The starting design was a nanobody modelled against the large subunit of bacterial exodeoxyribonuclease VII. It sat across a sheet of target strands and their connecting loops, touching them with all three CDRs and part of its framework.

Target sequence: MQHSLFDLAPTLTVAQLVKQIKNVVEGDDLLRDVWVRGEVSNFTQSAAGHLYFTLKDRDAGIRCVMWRSDAARVFRLPANGNAIEVHGKVSLYETRGDLQLYVDEIKLTGAGALWQEFERLRARLDAEGLFAAERKRALPQFPRVIGVVTSRDGAVFHDICNITRRRYPLVEILLAPTLVQGNAAPPQIVRAIETLNRFEIDLLIVARGGGSIET

Starting nanobody: QVQLVETGGGLVQAGGSLRLSCAASGSTDNIVALGWFRQAPGKEREFVATIDVEEGSAYYADSVKGRFTISRDNGKNMVYLQMHSLKPEDTAIYYCAAEVYPEDDWLRTEEYWGQGTQVTVSS

Residues are numbered sequentially along each chain, not by an antibody scheme. All structures and binding changes described here were computed, and none was measured in the lab.

The binder's CDR3 gathered around the target's Y52 and reached over to R63 and R96. CDR2 lay against the target's H50 and W67, with its glutamates near K22 and K89, while CDR1 made backbone hydrogen bonds to Y93 and T95. The framework aromatics F37, F47 and W113 covered the target's A47–A48 loop. Each mutant was made from the best design so far, called the parent, and edits always refer to the binder.

The first mutant, Y101K in CDR3, was predicted to bind far more weakly. The tyrosine had rested against the target's Y52, R63, Y93 and Q100 and hydrogen-bonded to Q100, whereas the mutant could not be placed reliably. Lysine probably failed to replace the broad ring, and it would bring a positive charge close to the target's R63.

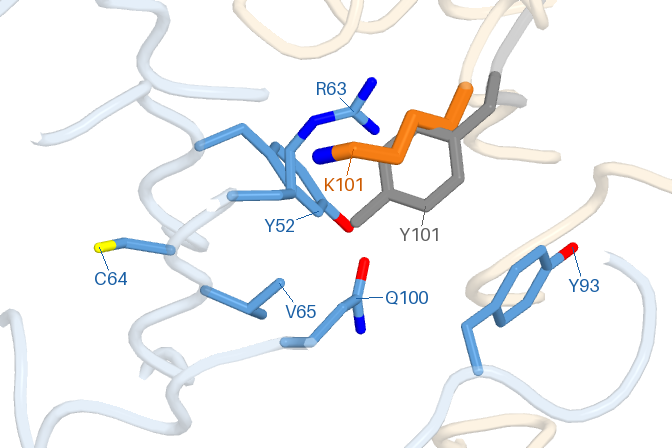
Y101K laid onto the parent's pose near target Y52, R63, Y93 and Q100, with the old side chain gray, the new one orange and target residues blue. Only one of the repeated predictions is pictured each time, with dashes for its possible hydrogen bonds; the text counts only contacts that most of the models share.

T109A, also in CDR3, ranked far worse. The threonine had leaned on the target's Y52, and with alanine no dependable pose emerged. Even this small branched side chain seems to have helped enclose the target's ring.

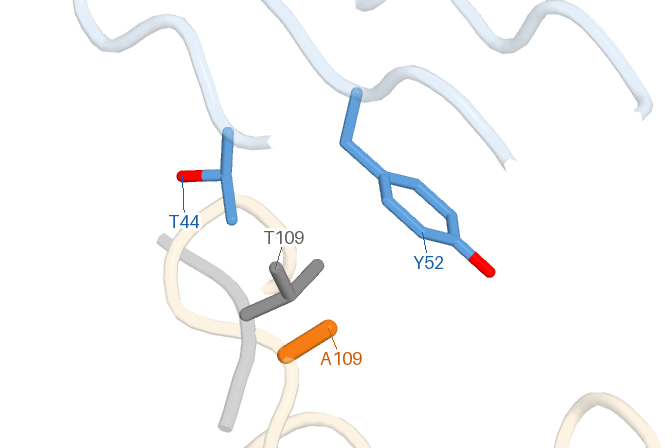
T109A beside target T44 and Y52.

In CDR1, I31T left predicted binding about the same. Isoleucine had only grazed the target's Y93, while threonine formed a backbone hydrogen bond to it. That bond brought no evident gain, so the parent was kept.

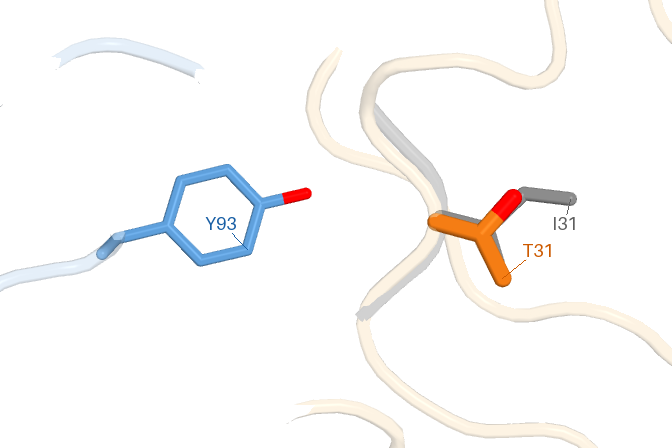
I31T next to target Y93.

The calculation strongly disfavored T50S in CDR2. Threonine had nestled against the target's A48 and H50 and hydrogen-bonded to H50, and the serine mutant had no convincing pose. Serine keeps the hydroxyl but lacks the methyl group, which may have filled space and held the hydroxyl in position.

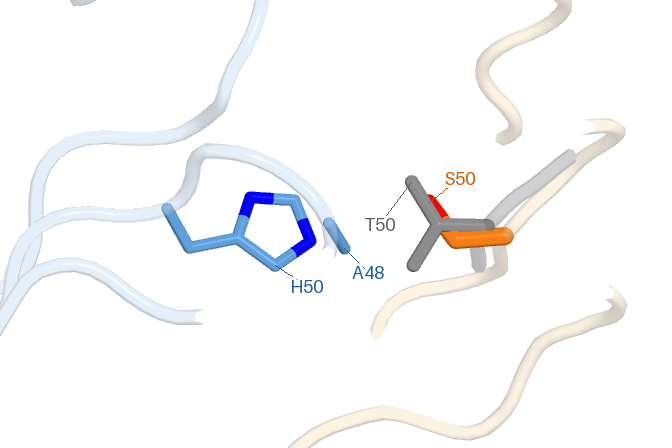
T50S laid onto the parent's pose by target A48 and H50.

E99P in CDR3 gave a much poorer predicted binder. The glutamate had touched and hydrogen-bonded to the target's S46 and Y52, and with proline the complex became uncertain. Proline's side chain cannot accept those bonds, and its ring could also have distorted the base of the loop.

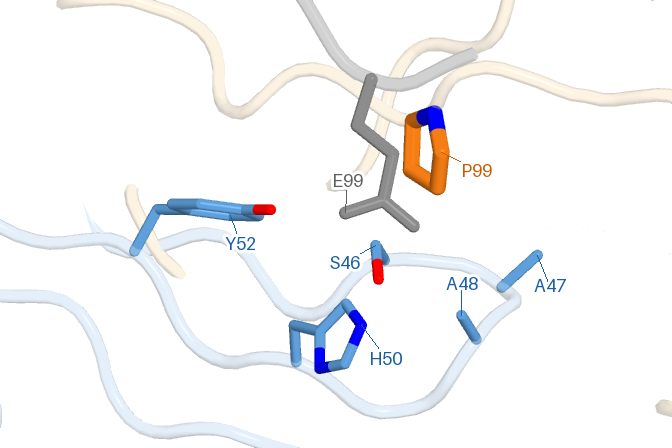
E99P laid onto the parent's pose near target S46, H50 and Y52.

E55S in CDR2, combined with L107F in CDR3, was expected to hurt badly. E55 had formed a salt bridge with the target's K89, and L107 had lightly brushed N42, T54 and R63. The mutant yielded no trustworthy pose. The lost charge or the added bulk could have been responsible, but the pair did not separate them.

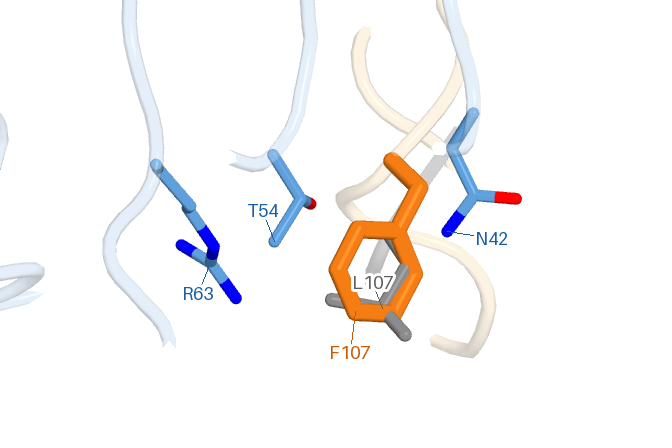
L107F near target N42, T54 and R63.

I31F with D52L, the latter in CDR2, ranked level with the parent. F31 made a backbone hydrogen bond to the target's Y93, and leucine lay against W67 as aspartate had. The binder's E54 gained contacts with the target's Y93 and E94, but D29 lost its backbone bonds and E55 its salt bridge. These shifts may have cancelled out.

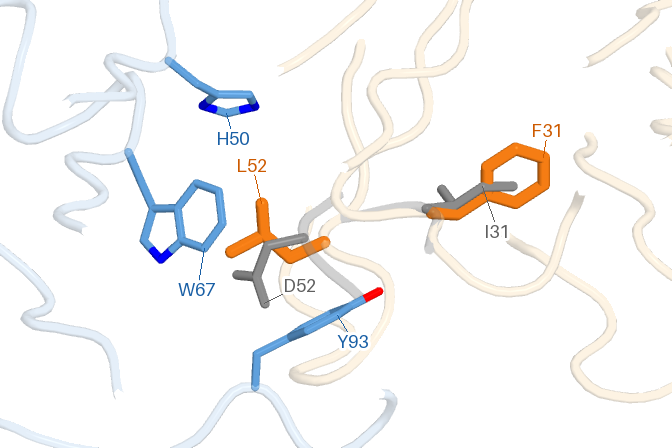
D52L and I31F with target H50, W67 and Y93.

W106P in CDR3 was predicted to weaken binding severely. Tryptophan had lain against the target's R63 and R96, with a backbone hydrogen bond to R63, and the proline mutant found no reliable placement. A large aromatic ring suits arginine's flat, charged end. Proline removes that surface and restricts the backbone, either of which could have mattered.

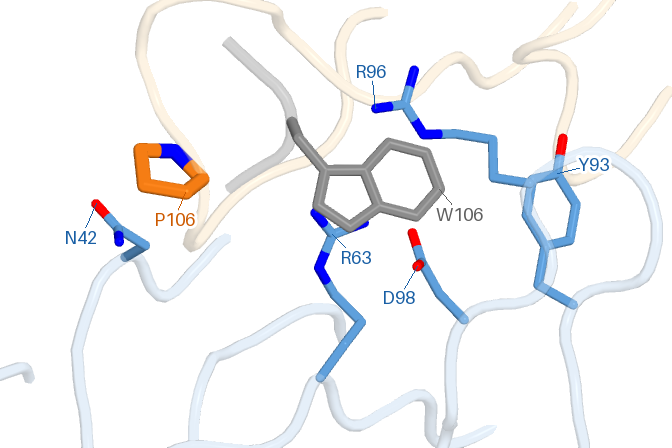
W106P laid onto the parent's pose near target R63 and R96.

L107D made little difference to the ranking. Aspartate settled against the target's N42, where leucine had made only glancing contact. Tolerating a switch from hydrophobic to charged suggested that this position sat at the rim of the interface.

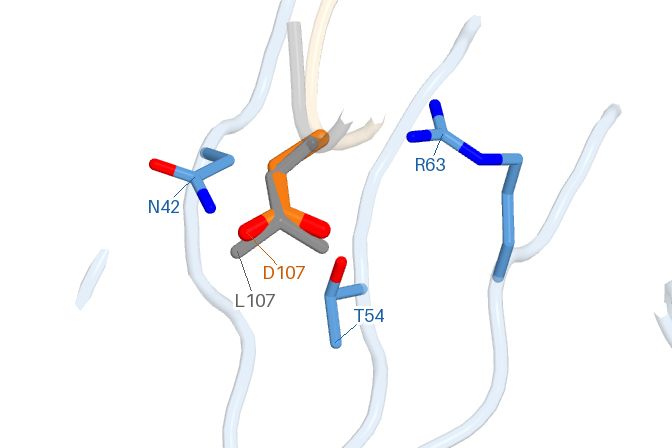
L107D beside target N42, T54 and R63.

Together, E55R and E99N ranked far below the parent. The glutamates had engaged the target's K89 and its S46 and Y52, respectively, and no credible pose remained without them. Arginine could be repelled by the lysine, and neutral asparagine is a weaker hydrogen-bond acceptor than a carboxylate. Either edit might account for the drop.

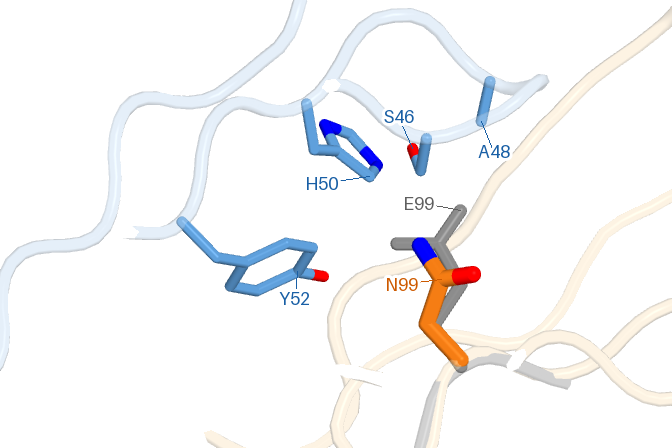
E99N laid onto the parent's pose near target S46 and Y52.

D52E was predicted to bind more tightly and became the new parent. Glutamate rested on the target's W67, just as aspartate had, while the binder's D29 and N30 lost backbone hydrogen bonds to T95 and Y93, respectively. The longer acid may have fitted the tryptophan better, but the contacts did not explain the gain.

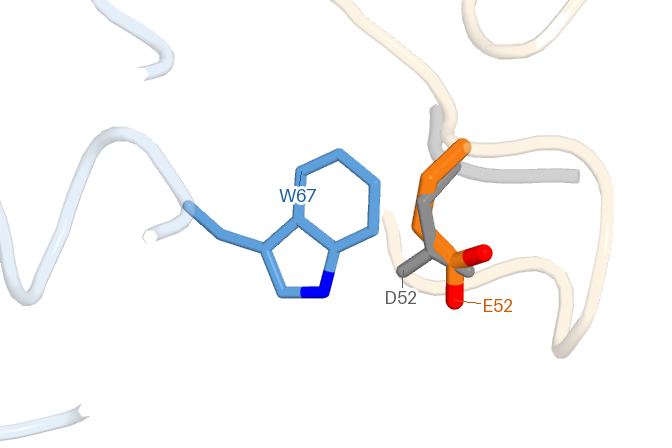
D52E against target W67.

On this parent, E55N ranked worse. The glutamate had been near the target's like-charged E26, and asparagine made no lasting contact. Removing that apparent repulsion did not pay, even with a new hydrogen bond from the binder's E52 to the target's W67. Perhaps the acid's attraction to nearby target lysines mattered more.

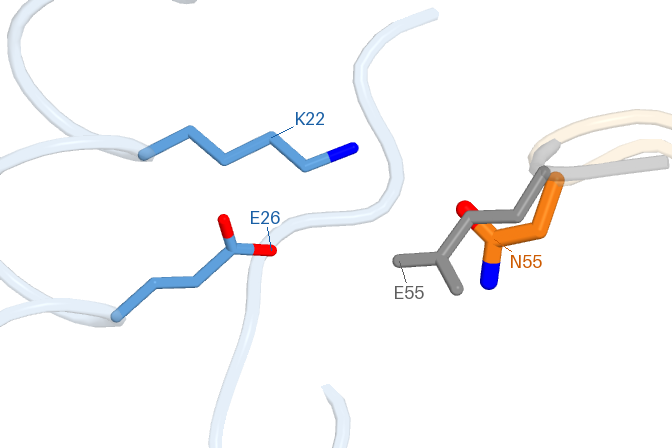
E55N near target K22 and E26.

The CDR1 pair T28I and D29F was neutral in the calculation. Position 28 stayed clear of the target with either residue. Phenylalanine pressed against the target's T95, which aspartate had only skimmed, but extra hydrophobic surface at this edge seemed to offer little.

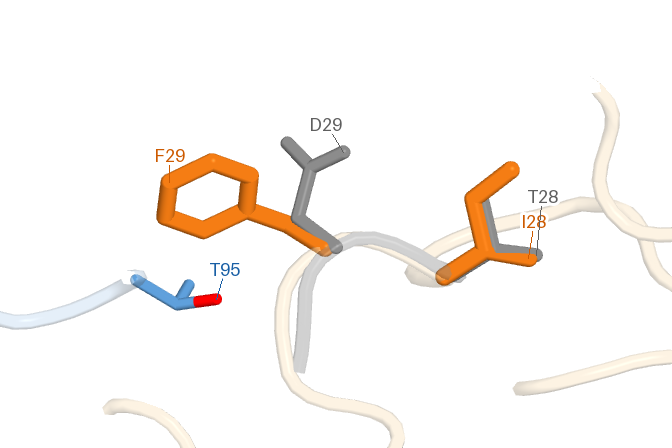
D29F and T28I near target T95.

T50K with Y101R was a far poorer predicted binder. The edits replaced the threonine at the target's A48 and H50 and the tyrosine among Y52, R63, Y93 and Q100, leaving the pose unresolved. Long, positive side chains probably suited these close-fitting sites badly, though their separate effects were unknown.

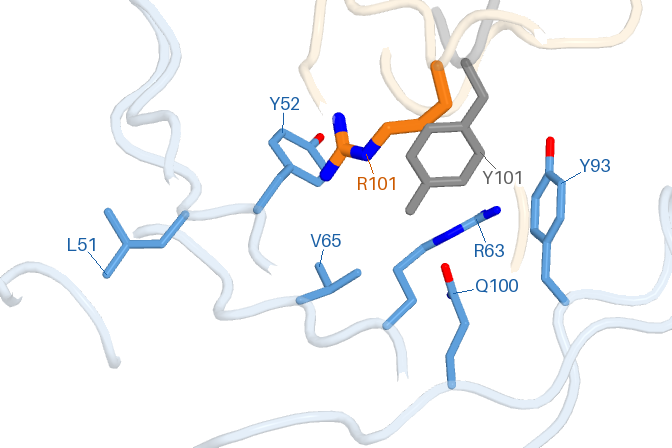
Y101R laid onto the parent's pose near target Y52, R63, Y93 and Q100.

Y59H in CDR2 was predicted to bind more weakly. Tyrosine had spread across the target's H50, W67, R68 and S69. Histidine instead hydrogen-bonded to S69, and the binder's E52 gained a bond to W67. The new polar contacts apparently could not make up for the larger ring's coverage.

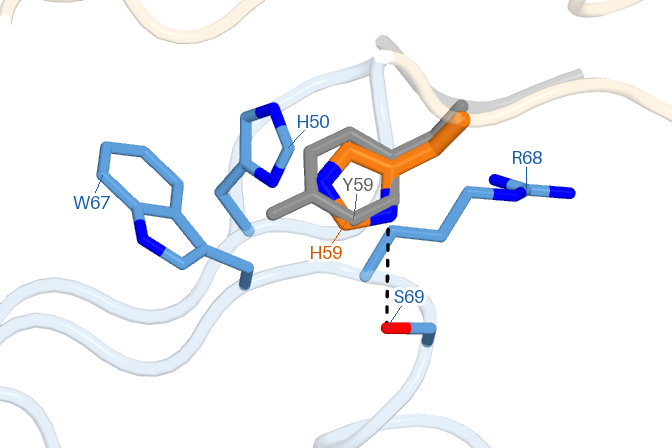
Y59H with target H50, W67, R68 and S69.

E99D with R108P, both in CDR3, was favored by the calculation, and both edits were carried forward. The shorter acid kept the hydrogen bonds to the target's S46 and Y52. Proline met the target's N42, where arginine had had no stable partner. The binder's D105 gained a salt bridge with the target's R96, and W106 left R63 for a backbone bond to N42. The loop may have settled into a better shape, but neither edit could be credited alone.

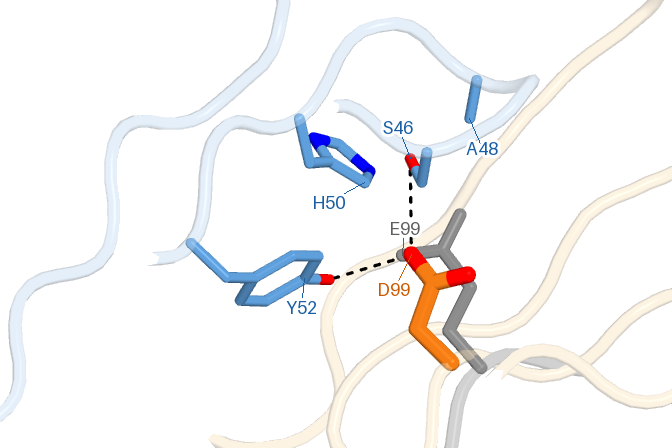
E99D near target S46, H50 and Y52.

With this parent, N30G in CDR1 had no clear effect on predicted binding. Asparagine and glycine both had only faint contact with the target's Y93 and R96. The binder's Y101 gained a backbone bond to R96 while D29 slipped off T95, so the asparagine side chain seemed dispensable.

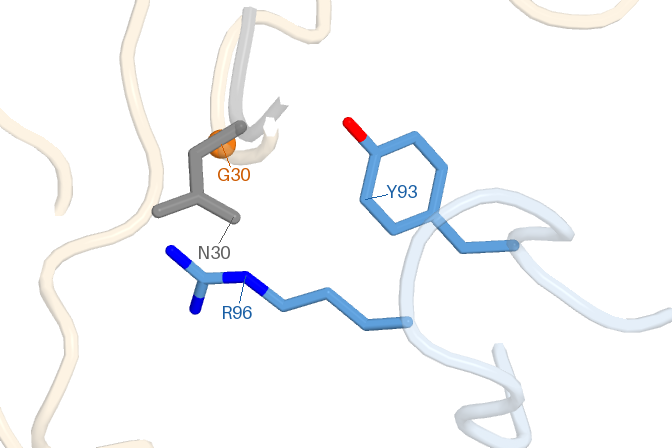
N30G near target Y93 and R96.

V53W in CDR2 with W106G ranked much worse. Position 53 hardly reached the target's Y93 with either residue, and G106 lost the backbone bond to N42. Some contacts formed with the target's W67 and T95, but the binder's Y101 came off Y52, V32 came off Y93, and E54 lost its salt bridge with K22. A more flexible CDR3 or a crowded CDR2 could have shifted the fit.

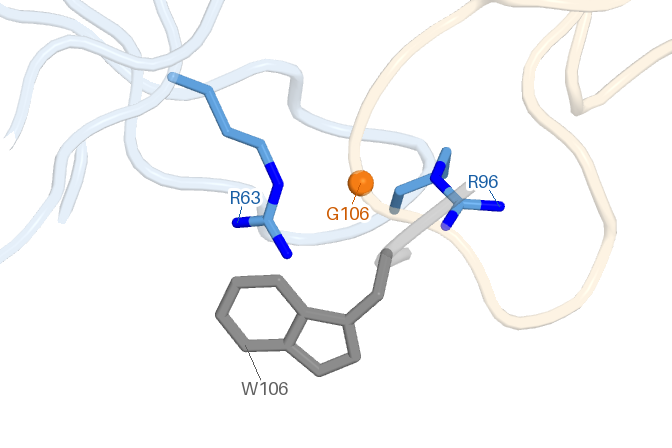
W106G near target R63 and R96, with the parent laid onto the new pose.

The best design overall carried D52E, E99D and R108P. It ranked far better than the start, and its interface was predicted with confidence.

Final nanobody: QVQLVETGGGLVQAGGSLRLSCAASGSTDNIVALGWFRQAPGKEREFVATIEVEEGSAYYADSVKGRFTISRDNGKNMVYLQMHSLKPEDTAIYYCAADVYPEDDWLPTEEYWGQGTQVTVSS

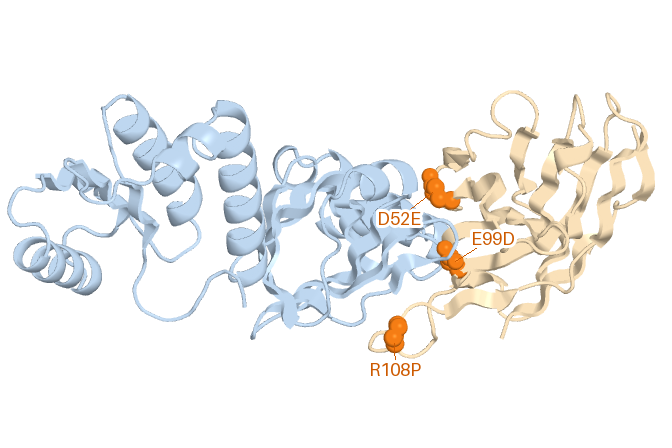
The final complex, with the target pale blue, the binder pale orange and the changed side chains as orange spheres.

Against this target, the predictions favor a binder that closely surrounds the target's Y52. That means a tyrosine at binder position 101, a threonine at 109 and an acid at 99 to hydrogen-bond with the target's S46 and Y52. Aspartate at 99 did best, in company with proline at 108. Tryptophan at 106 is worth keeping, although its role may include shaping the loop, and the binder's D105 complements the target's R63 and R96.

Along the target's H50 and W67, the predictions favor threonine at binder position 50, glutamate at 52 and a broad tyrosine ring at 59, with an acid at 55 near the target's lysines. The framework aromatics over the target's A47 and A48 were present in both the starting and final interfaces, but were never varied. Binder positions 28 to 31 tolerated changes without predicted gain, as did aspartate at 107.

The calculations argue against trimming side chains at 50, 59 or 109, placing a positive charge at 101, or putting proline at 99 or 106. An added hydrogen bond was no guarantee of better predicted binding, especially when it came at the cost of a well-fitted ring.